# Antibody edits against a bacterial DUF3124 domain-containing protein

Target sequence, whose residues carry no prefix: MFVFTIFLCITSDYAFSEVSLRKEQTVYVPAYPHVFMGPRGTVFDLTITLIVRNTDLKKPITVTSVEYYDTGGKLAKKFLASPLKLNPMASTHILITEKDSSGGIGANFIVRWKAETEVNAPIIESVMIGGRSGQGISFIGVGQEIKE

Starting Fv, with heavy (H:) and light (L:) chains each numbered sequentially: VH: DVQLQESGPSLVKPSQTLSLTCSVTGDSVDKFAWSWIRKFPGNRLEYMGYVFDEENIHYNPSLKSRISITRDTSKNQYYLDLNSVTTEDTATYYCANRYSGYWGQGTLVTVSA VL: DIVLTQSPATLSVTPGNSVSLSCRASQSIDFNLHWYQQKSHESPRLLIKYAQLRLSGIPSRFRGRGRGTRFRLSINSVETEDFGMYFCQQRKNDLITFGGGTKLEIK

In silico complex, binder last:
């Protein structure tokens, strides 16, 4: 009797489909102001866009802090002067350009947000983009919820 | 555009405290780590230390017993206090952000009797 | 403590010629080396971050190279505005240090 081995789609779909309801989170987001490229490991500069997206269709969230840490874990910058309200489906971004020399390959953001009731957790990620001499790199740093 | 401006005395007597102010414009002082750097006669640069806030301060160990770097967010300023100065502390003093991307104009401080 | 040794102390050059400035670290700092220029009566200006990344607005005749303990700043076809002091700086740890500097002067 044959048993079908159709496990291929199960593992991937389960990993992608989890949706968290939260009142608040602290989220760690990797940041790469540069990476190493080529056989000699030369430095390649990247622009970073941190994006916070309120995925809730009905309820606002408040982003309470966005902090940027260097490779050594030292606080390099605070971006918000005051809490920022994101209406349903709204988003906000923070740009790190080549002018910023405070981070390194191990840099990161810590993003904190809250809501008055449980909401769909926002999507919080960084986008790194760089281009040079007809070559382009782009990738995403996925936010990870952490416990304080 | 962030701009930095040093102010304070140009002459300080030995054994006194050297006190300098950095005025910051174009951004809030509480958003960054801010440093003091000095250049001695002979062009040697020394990183003196930085302050972000009360929990994030670092001083050059060679100055640790004599240095204090503080800030006042309401005035958008940060400060250097260097105690018990000697003629060896004669230098041009710069304020700068911790990562030395923005620098003030520099102020020469002479320590002499 | 990470010591940065710059050489030569003084470099005399005729405008139009090219030069190379050296910075050596007492221990590996990977790419955590930065180059500053200070002209007479001016504040230091950051030229190159992370050994190799030229900042926006810095002329392409400036080129940084190196990794680990050995670093160089090259200036192709030196121009009269390039004369002044050049410092390397390391930021691998909380104690930021500078090299002793190289004076670039007209021959």
């Amino acid at each position: 009797m044959f048993v079908f081995t159709i496990f291929l789609c199960i593992t991937s779909d389960y990993a992608f489909s989890e949706v968290s309801l939260r009142k608040e989170q602290t989220v760690y987001v990797p940041a790469y102001p540069h990476v190493f490229m080529g056989p000699r490991g030369t430095v390649f500069d990247l622009t970073i866009t941190l994006i916070v997206r309120n995925t809730d269709l009905k309820k606002p969230i408040t982003v309470t802090s966005v902090e940027y840490y260097d490779t050594g874990g030292k606080l390099a910058k605070k971006f918000l002067a005051s809490p920022l309200k994101l209406n349903p489906m709204a988003s906000t971004h923070i740009l790190i350009t080549e002018k910023d020399s405070s981070g390194g390959i191990g840099a990161n953001f810590i993003v904190r947000w809250k809501a008055e009731t449980e909401v769909n957790a926002p999507i919080i990620e960084s986008v790194m983009i760089g281009g040079r001499s007809g070559q382009g790199i782009s990738f995403i740093g996925v936010g990870q919820e952490i416990k304080e | 555009d962030v701009q930095l401006q040093e102010s304070g005395p140009s002459l300080v007597k030995p054994s006194q405290t050297l006190s300098l102010t950095c005025s910051v414009t174009g951004d809030s002082v509480d958003k960054f780590a801010w440093s003091w750097i000095r250049k001695f006669p002979g062009n040697r640069l020394e990183y003196m230390g930085y302050v972000f806030d009360e929990e994030n301060i670092h001083y050059n160990p060679s100055l640790k017993s004599r240095i204090s770097i503080t800030r006042d967010t309401s005035k958008n300023q940060y400060y250097l206090d260097l105690n018990s100065v000697t003629t060896e502390d004669t230098a041009t003093y710069y304020c700068a952000n911790r990562y030395s991307g923005y620098w003030g104009q520099g102020t020469l401080v002479t320590v002499s009797a | 403590d990470i010591v940065l040794t710059q050489s030569p102390a003084t470099l005399s050059v005729t405008p139009g010629n090219s030069v190379s400035l050296s910075c050596r670290a007492s221990q590996s700092i990977d790419f955590n080396l930065h180059w500053y220029q200070q002209k007479s009566h001016e504040s230091p200006r950051l030229l190159i971050k992370y050994a190799q990344l030229r900042l926006s607005g810095i002329p392409s005749r400036f080129r940084g190279r190196g990794r680990g303990t050995r670093f160089r700043l090259s200036i192709n076809s030196v121009e009269t505005e390039d004369f002044g002091m050049y410092f390397c700086q390391q930021r691998k740890n909380d104690l930021i240090t500078f090299g002793g500097g190289t004076k670039l002067e007209i021959k």

All structures and changes in binding described here come from computation, not experiment.

## Step 1: L:Y50D

In CDR-L2, L:Y50 rests against the target's H34 and hydrogen-bonds to the backbone of loop residues S101 and G103. Assuming the binder acquires L:Y50D, the complex is predicted to be much less stable. The variant cannot be placed reliably, so its contacts are unknown. Aspartate probably lacks the reach and ring surface to link H34 with that loop. The starting design remains the parent sequence.

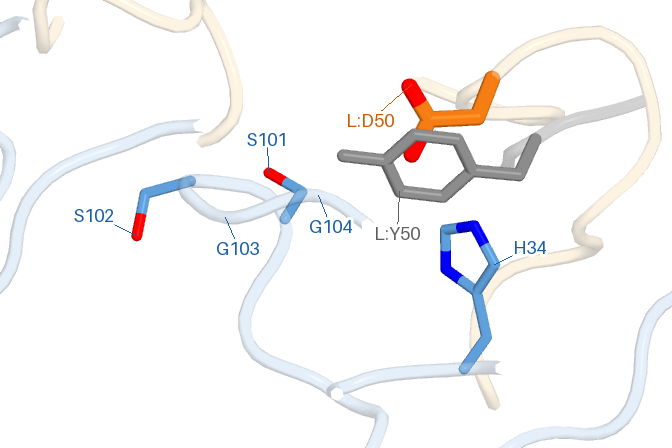
L:Y50D near target H34, S101 and G103, with the old side chain gray, the new one orange and target residues blue. Each close-up shows one of several predicted models, with close polar atoms joined by dashes; the text goes by what most predictions agree on, which may be fewer bonds.

## Step 2: H:K31L

H:K31 in CDR-H1 makes a backbone-to-backbone hydrogen bond with K78 and touches A81. For the H:K31L variant, predicted affinity rises relative to the parent sequence. Leucine keeps both contacts and also leans against K78. A likely explanation is that it adds nonpolar contact while removing a positive charge beside a target lysine. The edit is carried forward.

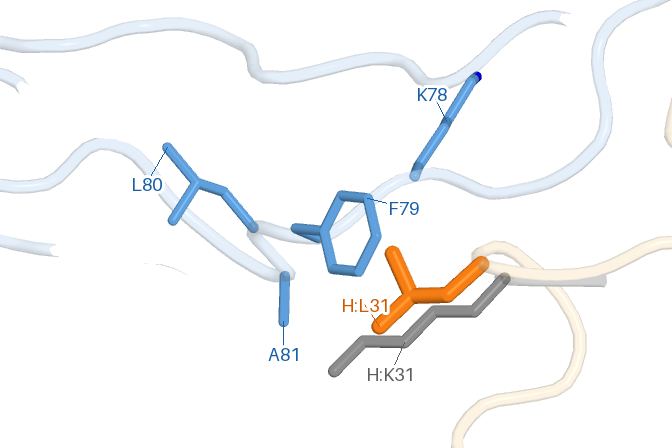
H:K31L beside target K78, L80 and A81.

## Step 3: H:F52G

The ring of H:F52 in CDR-H2 lies along L75, A76, K77 and K78. Judged against the parent sequence, the H:F52G variant's modelled hold is far looser. No trustworthy pose emerges. Glycine has no side chain, so it presumably leaves this stretch uncovered, and the edit is dropped.

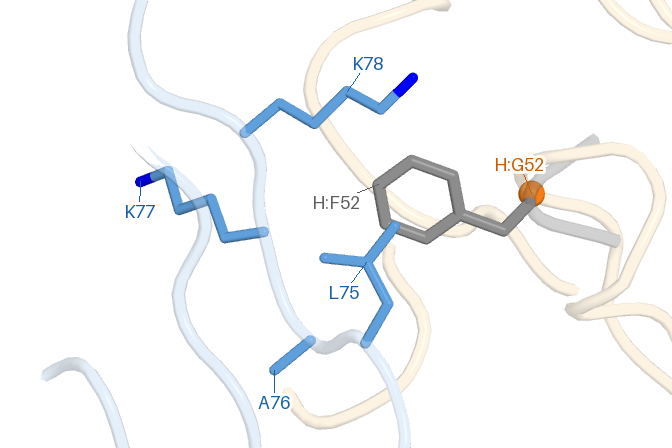
H:F52G alongside target L75 through K78.

## Step 4: H:Y99K, L:L55Y/S56K

H:Y99 in CDR-H3 hydrogen-bonds to D70 and contacts A76 and S102, while L:L55 and L:S56 in CDR-L2 only graze E98. My expectation from the modelling is that these edits greatly weaken binding. The binder's placement becomes uncertain, even though the new lysines replace residues near target acids. Losing the tyrosine's fit may matter, but its effect cannot be separated from the others. None is kept.

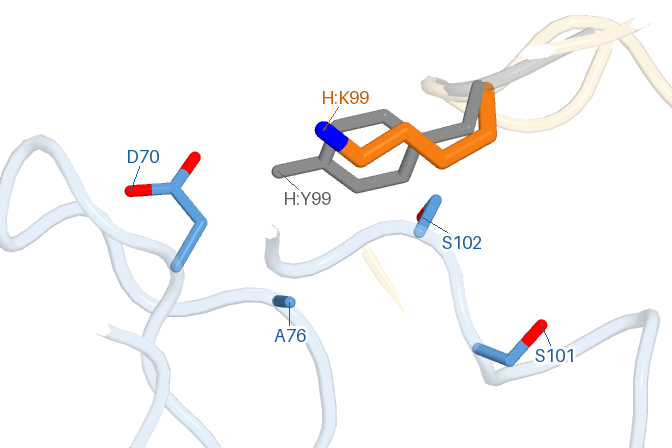
H:Y99K near target D70, A76 and S102.

## Step 5: L:Y50G

In the parent sequence, L:Y50 lies against H34 and S101 and bonds to the S101 and G103 backbone. The model says L:Y50G severely weakens the interface, and it offers no dependable arrangement of the complex. Since neutral glycine fares as poorly as aspartate, the missing tyrosine is a likelier cause than unwanted charge. L:Y50 stays.

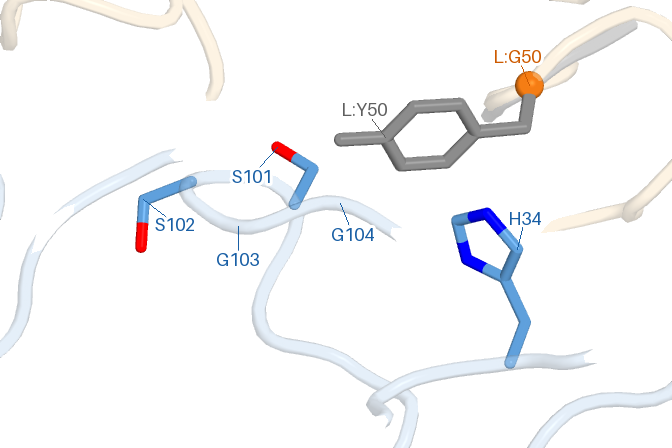
L:Y50G near target H34 and S101 through G104.

## Step 6: H:Y99L, L:Y50G/D94K

These edits replace the tyrosine bonded to D70, the tyrosine beside H34, and a CDR-L3 aspartate that forms a salt bridge with K74. Looking at the combination, the predicted binding verdict is strongly unfavorable. The pose is unresolved. L:Y50G alone does comparable harm, so little can be learned about the other edits, although leucine cannot hydrogen-bond to D70 and lysine could repel K74. The set is discarded.

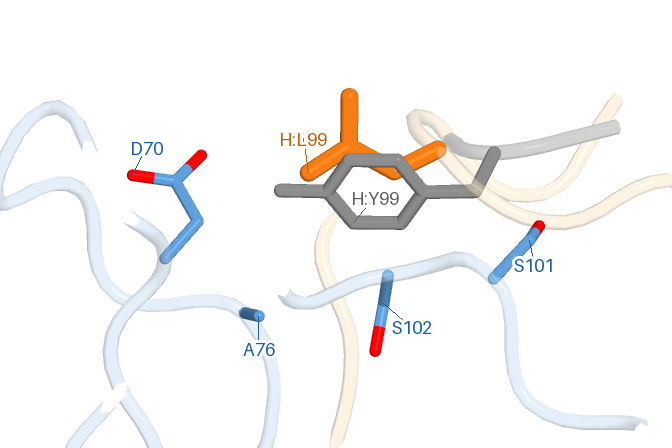
H:Y99L near target D70, A76 and S102.

## Step 7: H:D27W/Y99F, L:K49R

H:D27 in CDR-H1 brushes K77, and H:Y99 bonds to D70. Framework residue L:K49 pairs with D45, bonds to the E98 and D100 backbone, and touches S101. With these edits, the complex is expected to be far less stable. No reliable structure shows why. Phenylalanine lacks tyrosine's hydroxyl, arginine may not fit the lysine's polar niche, and tryptophan trades charge for bulk; any could contribute. The parent sequence stands.

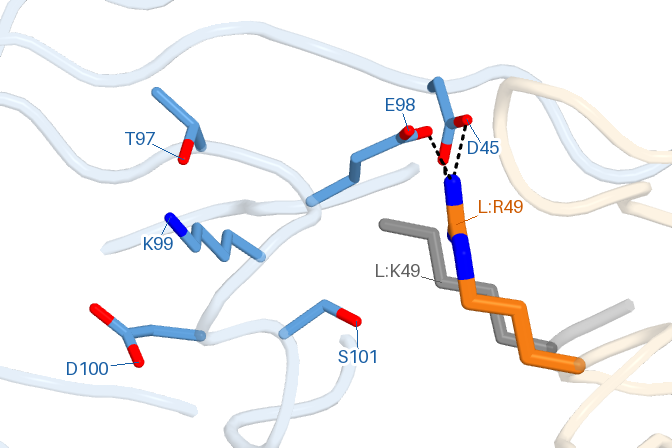
L:K49R near target D45, E98, D100 and S101.

## Step 8: H:F32P, L:L53V/R91K

H:F32 in CDR-H1 contacts K77, L:L53 in CDR-L2 sits against V43 and D45, and L:R91 in CDR-L3 hydrogen-bonds to the side chain and backbone of S101. For this variant, computed affinity falls sharply. Its position on the target is undetermined. Proline could distort its loop, valine shortens a nonpolar contact, and lysine lacks arginine's spread of hydrogen-bond donors, but no cause is isolated. All are dropped.

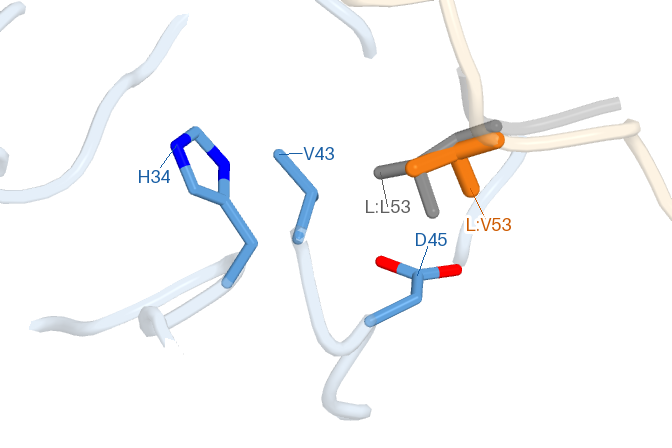
L:L53V near target H34, V43 and D45.

## Step 9: H:F52L

This edit puts a branched nonpolar side chain in place of the ring spanning L75 through K78. Against the parent sequence, the H:F52L variant's predicted hold is much looser. Leucine still meets L75 and K78 but misses A76 and K77. Elsewhere, H:L31 gains contact with L80, and L:K49 loses its bond to the D100 backbone. Together with the glycine result, this suggests that the site needs a broad, flat surface as well as hydrophobicity. H:F52 is retained.

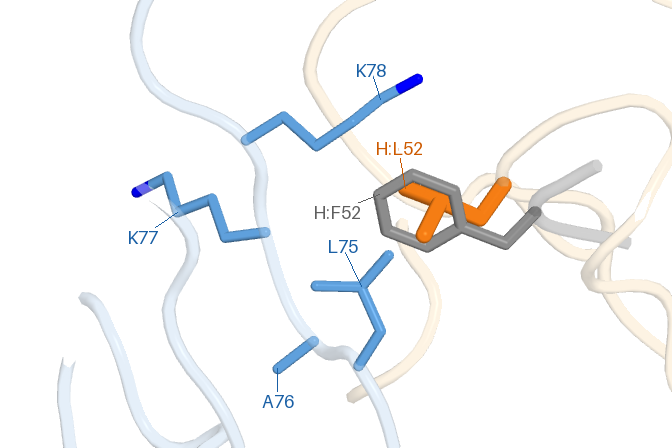
H:F52L alongside target L75, A76, K77 and K78.

## Step 10: H:L31H/R98G, L:Y50V

H:L31 contacts K78 and A81, H:R98 in CDR-H3 forms a salt bridge with D70, and L:Y50 links H34 to the S101 loop. My reading of the prediction is that these edits weaken binding substantially. The complex has no well-defined pose. Given the earlier L:Y50 results, valine is a plausible culprit, though the loss of arginine or leucine may also count. Nothing is carried forward.

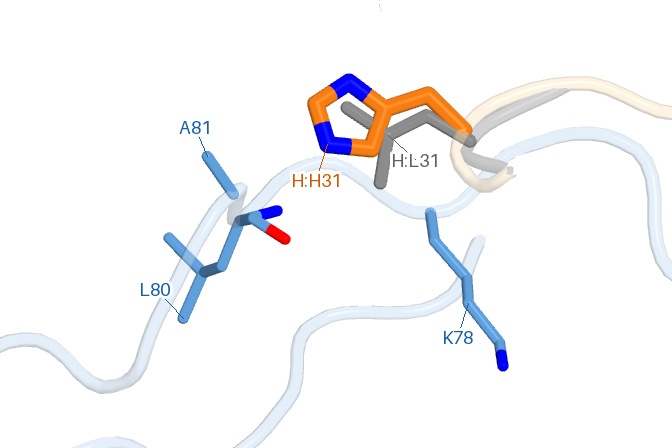
H:L31H beside target K78, L80 and A81.

## Step 11: H:R98K, L:R91S/D94E

The original residues engage D70, S101 and K74, respectively. The model says this combination weakens the interface. H:K98 preserves the D70 salt bridge, but L:S91 makes no lasting contact, and L:E94 touches K74 without a salt bridge while approaching the like-charged D70. Although H:Y102 gains contact with K99, L:K49 loses D45, D100 and S101. The thinner polar network probably explains the decline, with no single edit demonstrably responsible. The parent sequence is unchanged.

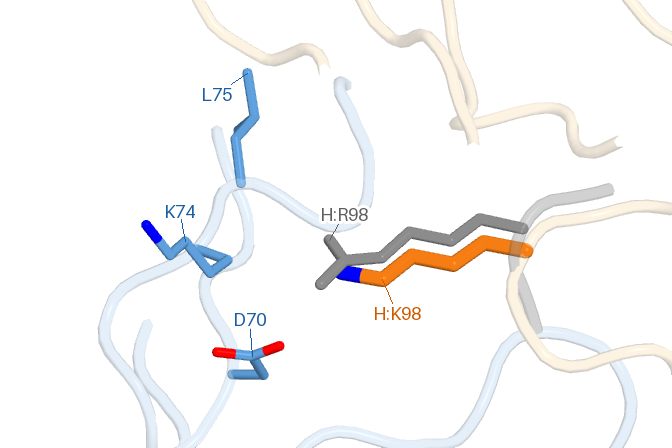
H:R98K near target D70, K74 and L75.

## Step 12: L:L53H

L:L53 nestles against V43 and D45, the acid that pairs with L:K49. Looking at L:L53H, the computed verdict on binding is heavily unfavorable. Histidine hydrogen-bonds to D45 but gives up V43. Meanwhile, the L:K49 salt bridge disappears and L:Y50 lets go of S101. The new bond seems to come at the expense of more valuable neighboring interactions, so leucine stays.

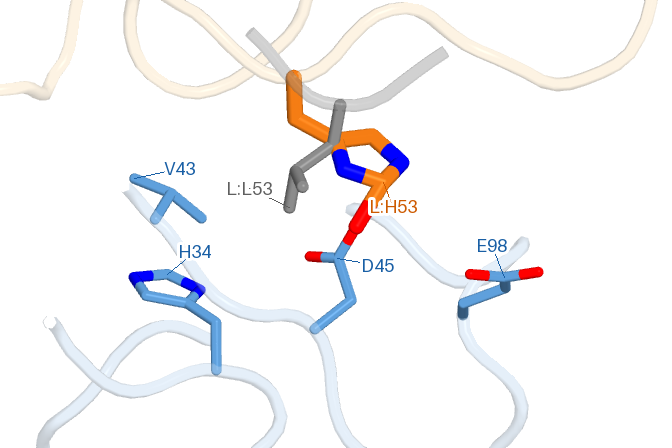
L:L53H near target V43, D45 and E98.

## Step 13: L:R54H

L:R54 belongs to CDR-L2 but has no persistent target contact. If the binder takes on L:R54H, the complex is predicted to be about as stable as before. Histidine also stays clear of the target, while neighboring L:L55 picks up contact with K99. The position probably contributes little directly, and the edit is not adopted.

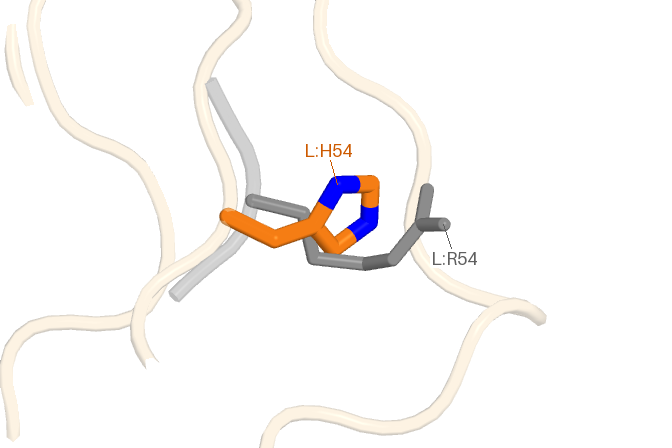
L:R54H, with no target residue close enough to be drawn.

## Step 14: L:F31Y

L:F31 in CDR-L1 sits against the nonpolar F36 and V43. For the L:F31Y variant, modelled affinity rises. Tyrosine keeps those contacts, adds contact with H34, and hydrogen-bonds to H34 and the I105 backbone. Framework residue L:R67 now meets F36 and the G41 backbone, although L:Y50 loses some contact with S101. The hydroxyl apparently reaches polar partners without sacrificing the ring's fit. The edit joins the parent sequence.

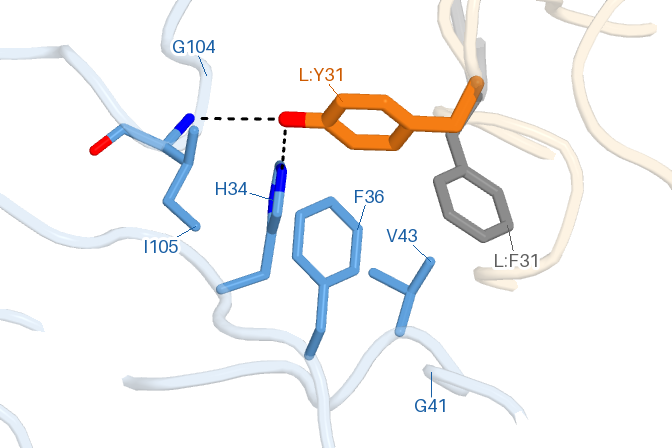
L:F31Y among target H34, F36, V43 and I105.

## Step 15: H:F32D/H58E/G101Y

H:F32 lies against K77, whereas H:H58 in CDR-H2 and H:G101 in CDR-H3 have no regular target partners. Compared with the parent sequence, this variant's predicted hold is firmer. H:D32 forms a salt bridge with K77, H:E58 forms one with K74, and H:Y101 rests against K99.

H:D27 also pairs with K77, while the H:D53 salt bridge to K78, the H:Y99 contact with A76 and the L:Y31 bond to I105 are lost. Better charge matching to the target's lysines is a plausible reason for the gain, but the credit belongs to the group. All three edits are carried forward.

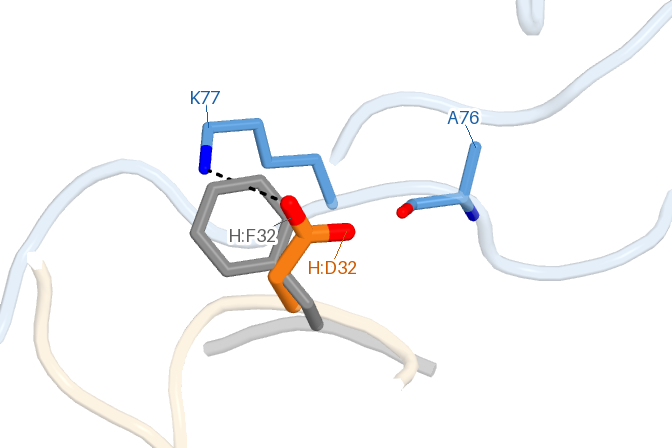
H:F32D beside target A76 and K77.

## Step 16: H:A33D/D53E, L:Y31R

H:A33 in CDR-H1 just reaches A76, and H:D53 in CDR-H2 skims L75 and K78. L:Y31 bonds to H34 and lies against H34, F36 and V43. I expect from the modelling that these edits weaken binding greatly.

H:D33 remains marginal and H:E53 pairs with K78, but L:R31 trades the ring's contacts for a bond to the G41 backbone. H:R98 and H:Y99 both lose D70, and H:R98 sits near the like-charged K74, which now bonds to H:Y50 instead of H:E58. These losses likely outweigh the new bonds, though the edits cannot be judged separately. None is kept.

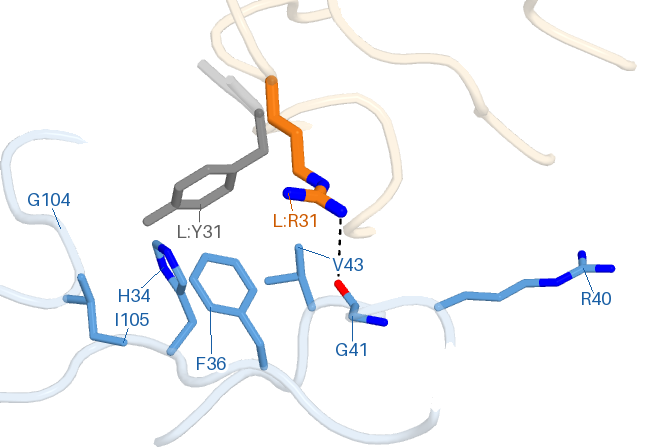
L:Y31R near target H34, F36, G41 and V43.

## The resulting design and what the target favors

The best design carries H:K31L/F32D/H58E/G101Y and L:F31Y. It is predicted to bind far better than the start, with a confidently modelled interface.

Its sequence: VH: DVQLQESGPSLVKPSQTLSLTCSVTGDSVDLDAWSWIRKFPGNRLEYMGYVFDEENIEYNPSLKSRISITRDTSKNQYYLDLNSVTTEDTATYYCANRYSYYWGQGTLVTVSA VL: DIVLTQSPATLSVTPGNSVSLSCRASQSIDYNLHWYQQKSHESPRLLIKYAQLRLSGIPSRFRGRGRGTRFRLSINSVETEDFGMYFCQQRKNDLITFGGGTKLEIK

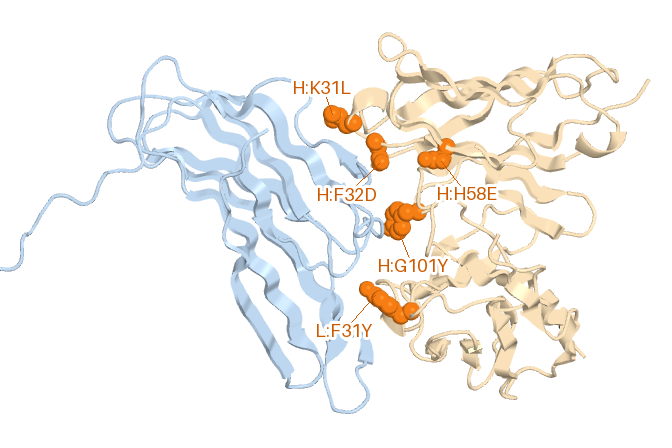
The final complex, with the target pale blue, the binder pale orange and side chains that differ from the start shown as orange spheres.

The predictions favor aromatic rings at three positions: phenylalanine at H:52 along L75 through K78, tyrosine at L:50 between H34 and the S101 loop, and tyrosine at L:31 against H34, F36 and V43. They also favor leucine at L:53 beside V43 and at H:31 beside K78 and A81. Each of these preferences has support from a single edit.

Around that core, the modelled interface favors matched charges: acids at H:27 and H:32 for K77, acids at H:58 and L:94 for K74, and the basic H:R98 and L:K49 for D70 and D45. H:Y99 bonds to D70, L:R91 holds S101, and H:Y101 covers K99. These positions are only ever edited in groups, so their individual worth is less certain.

The predictions argue against shrinking the key rings, putting histidine at L:53, or gaining a polar bond at the cost of established contacts. They favor keeping the interactions around D45, D70 and S101 intact while adding contacts at their edges.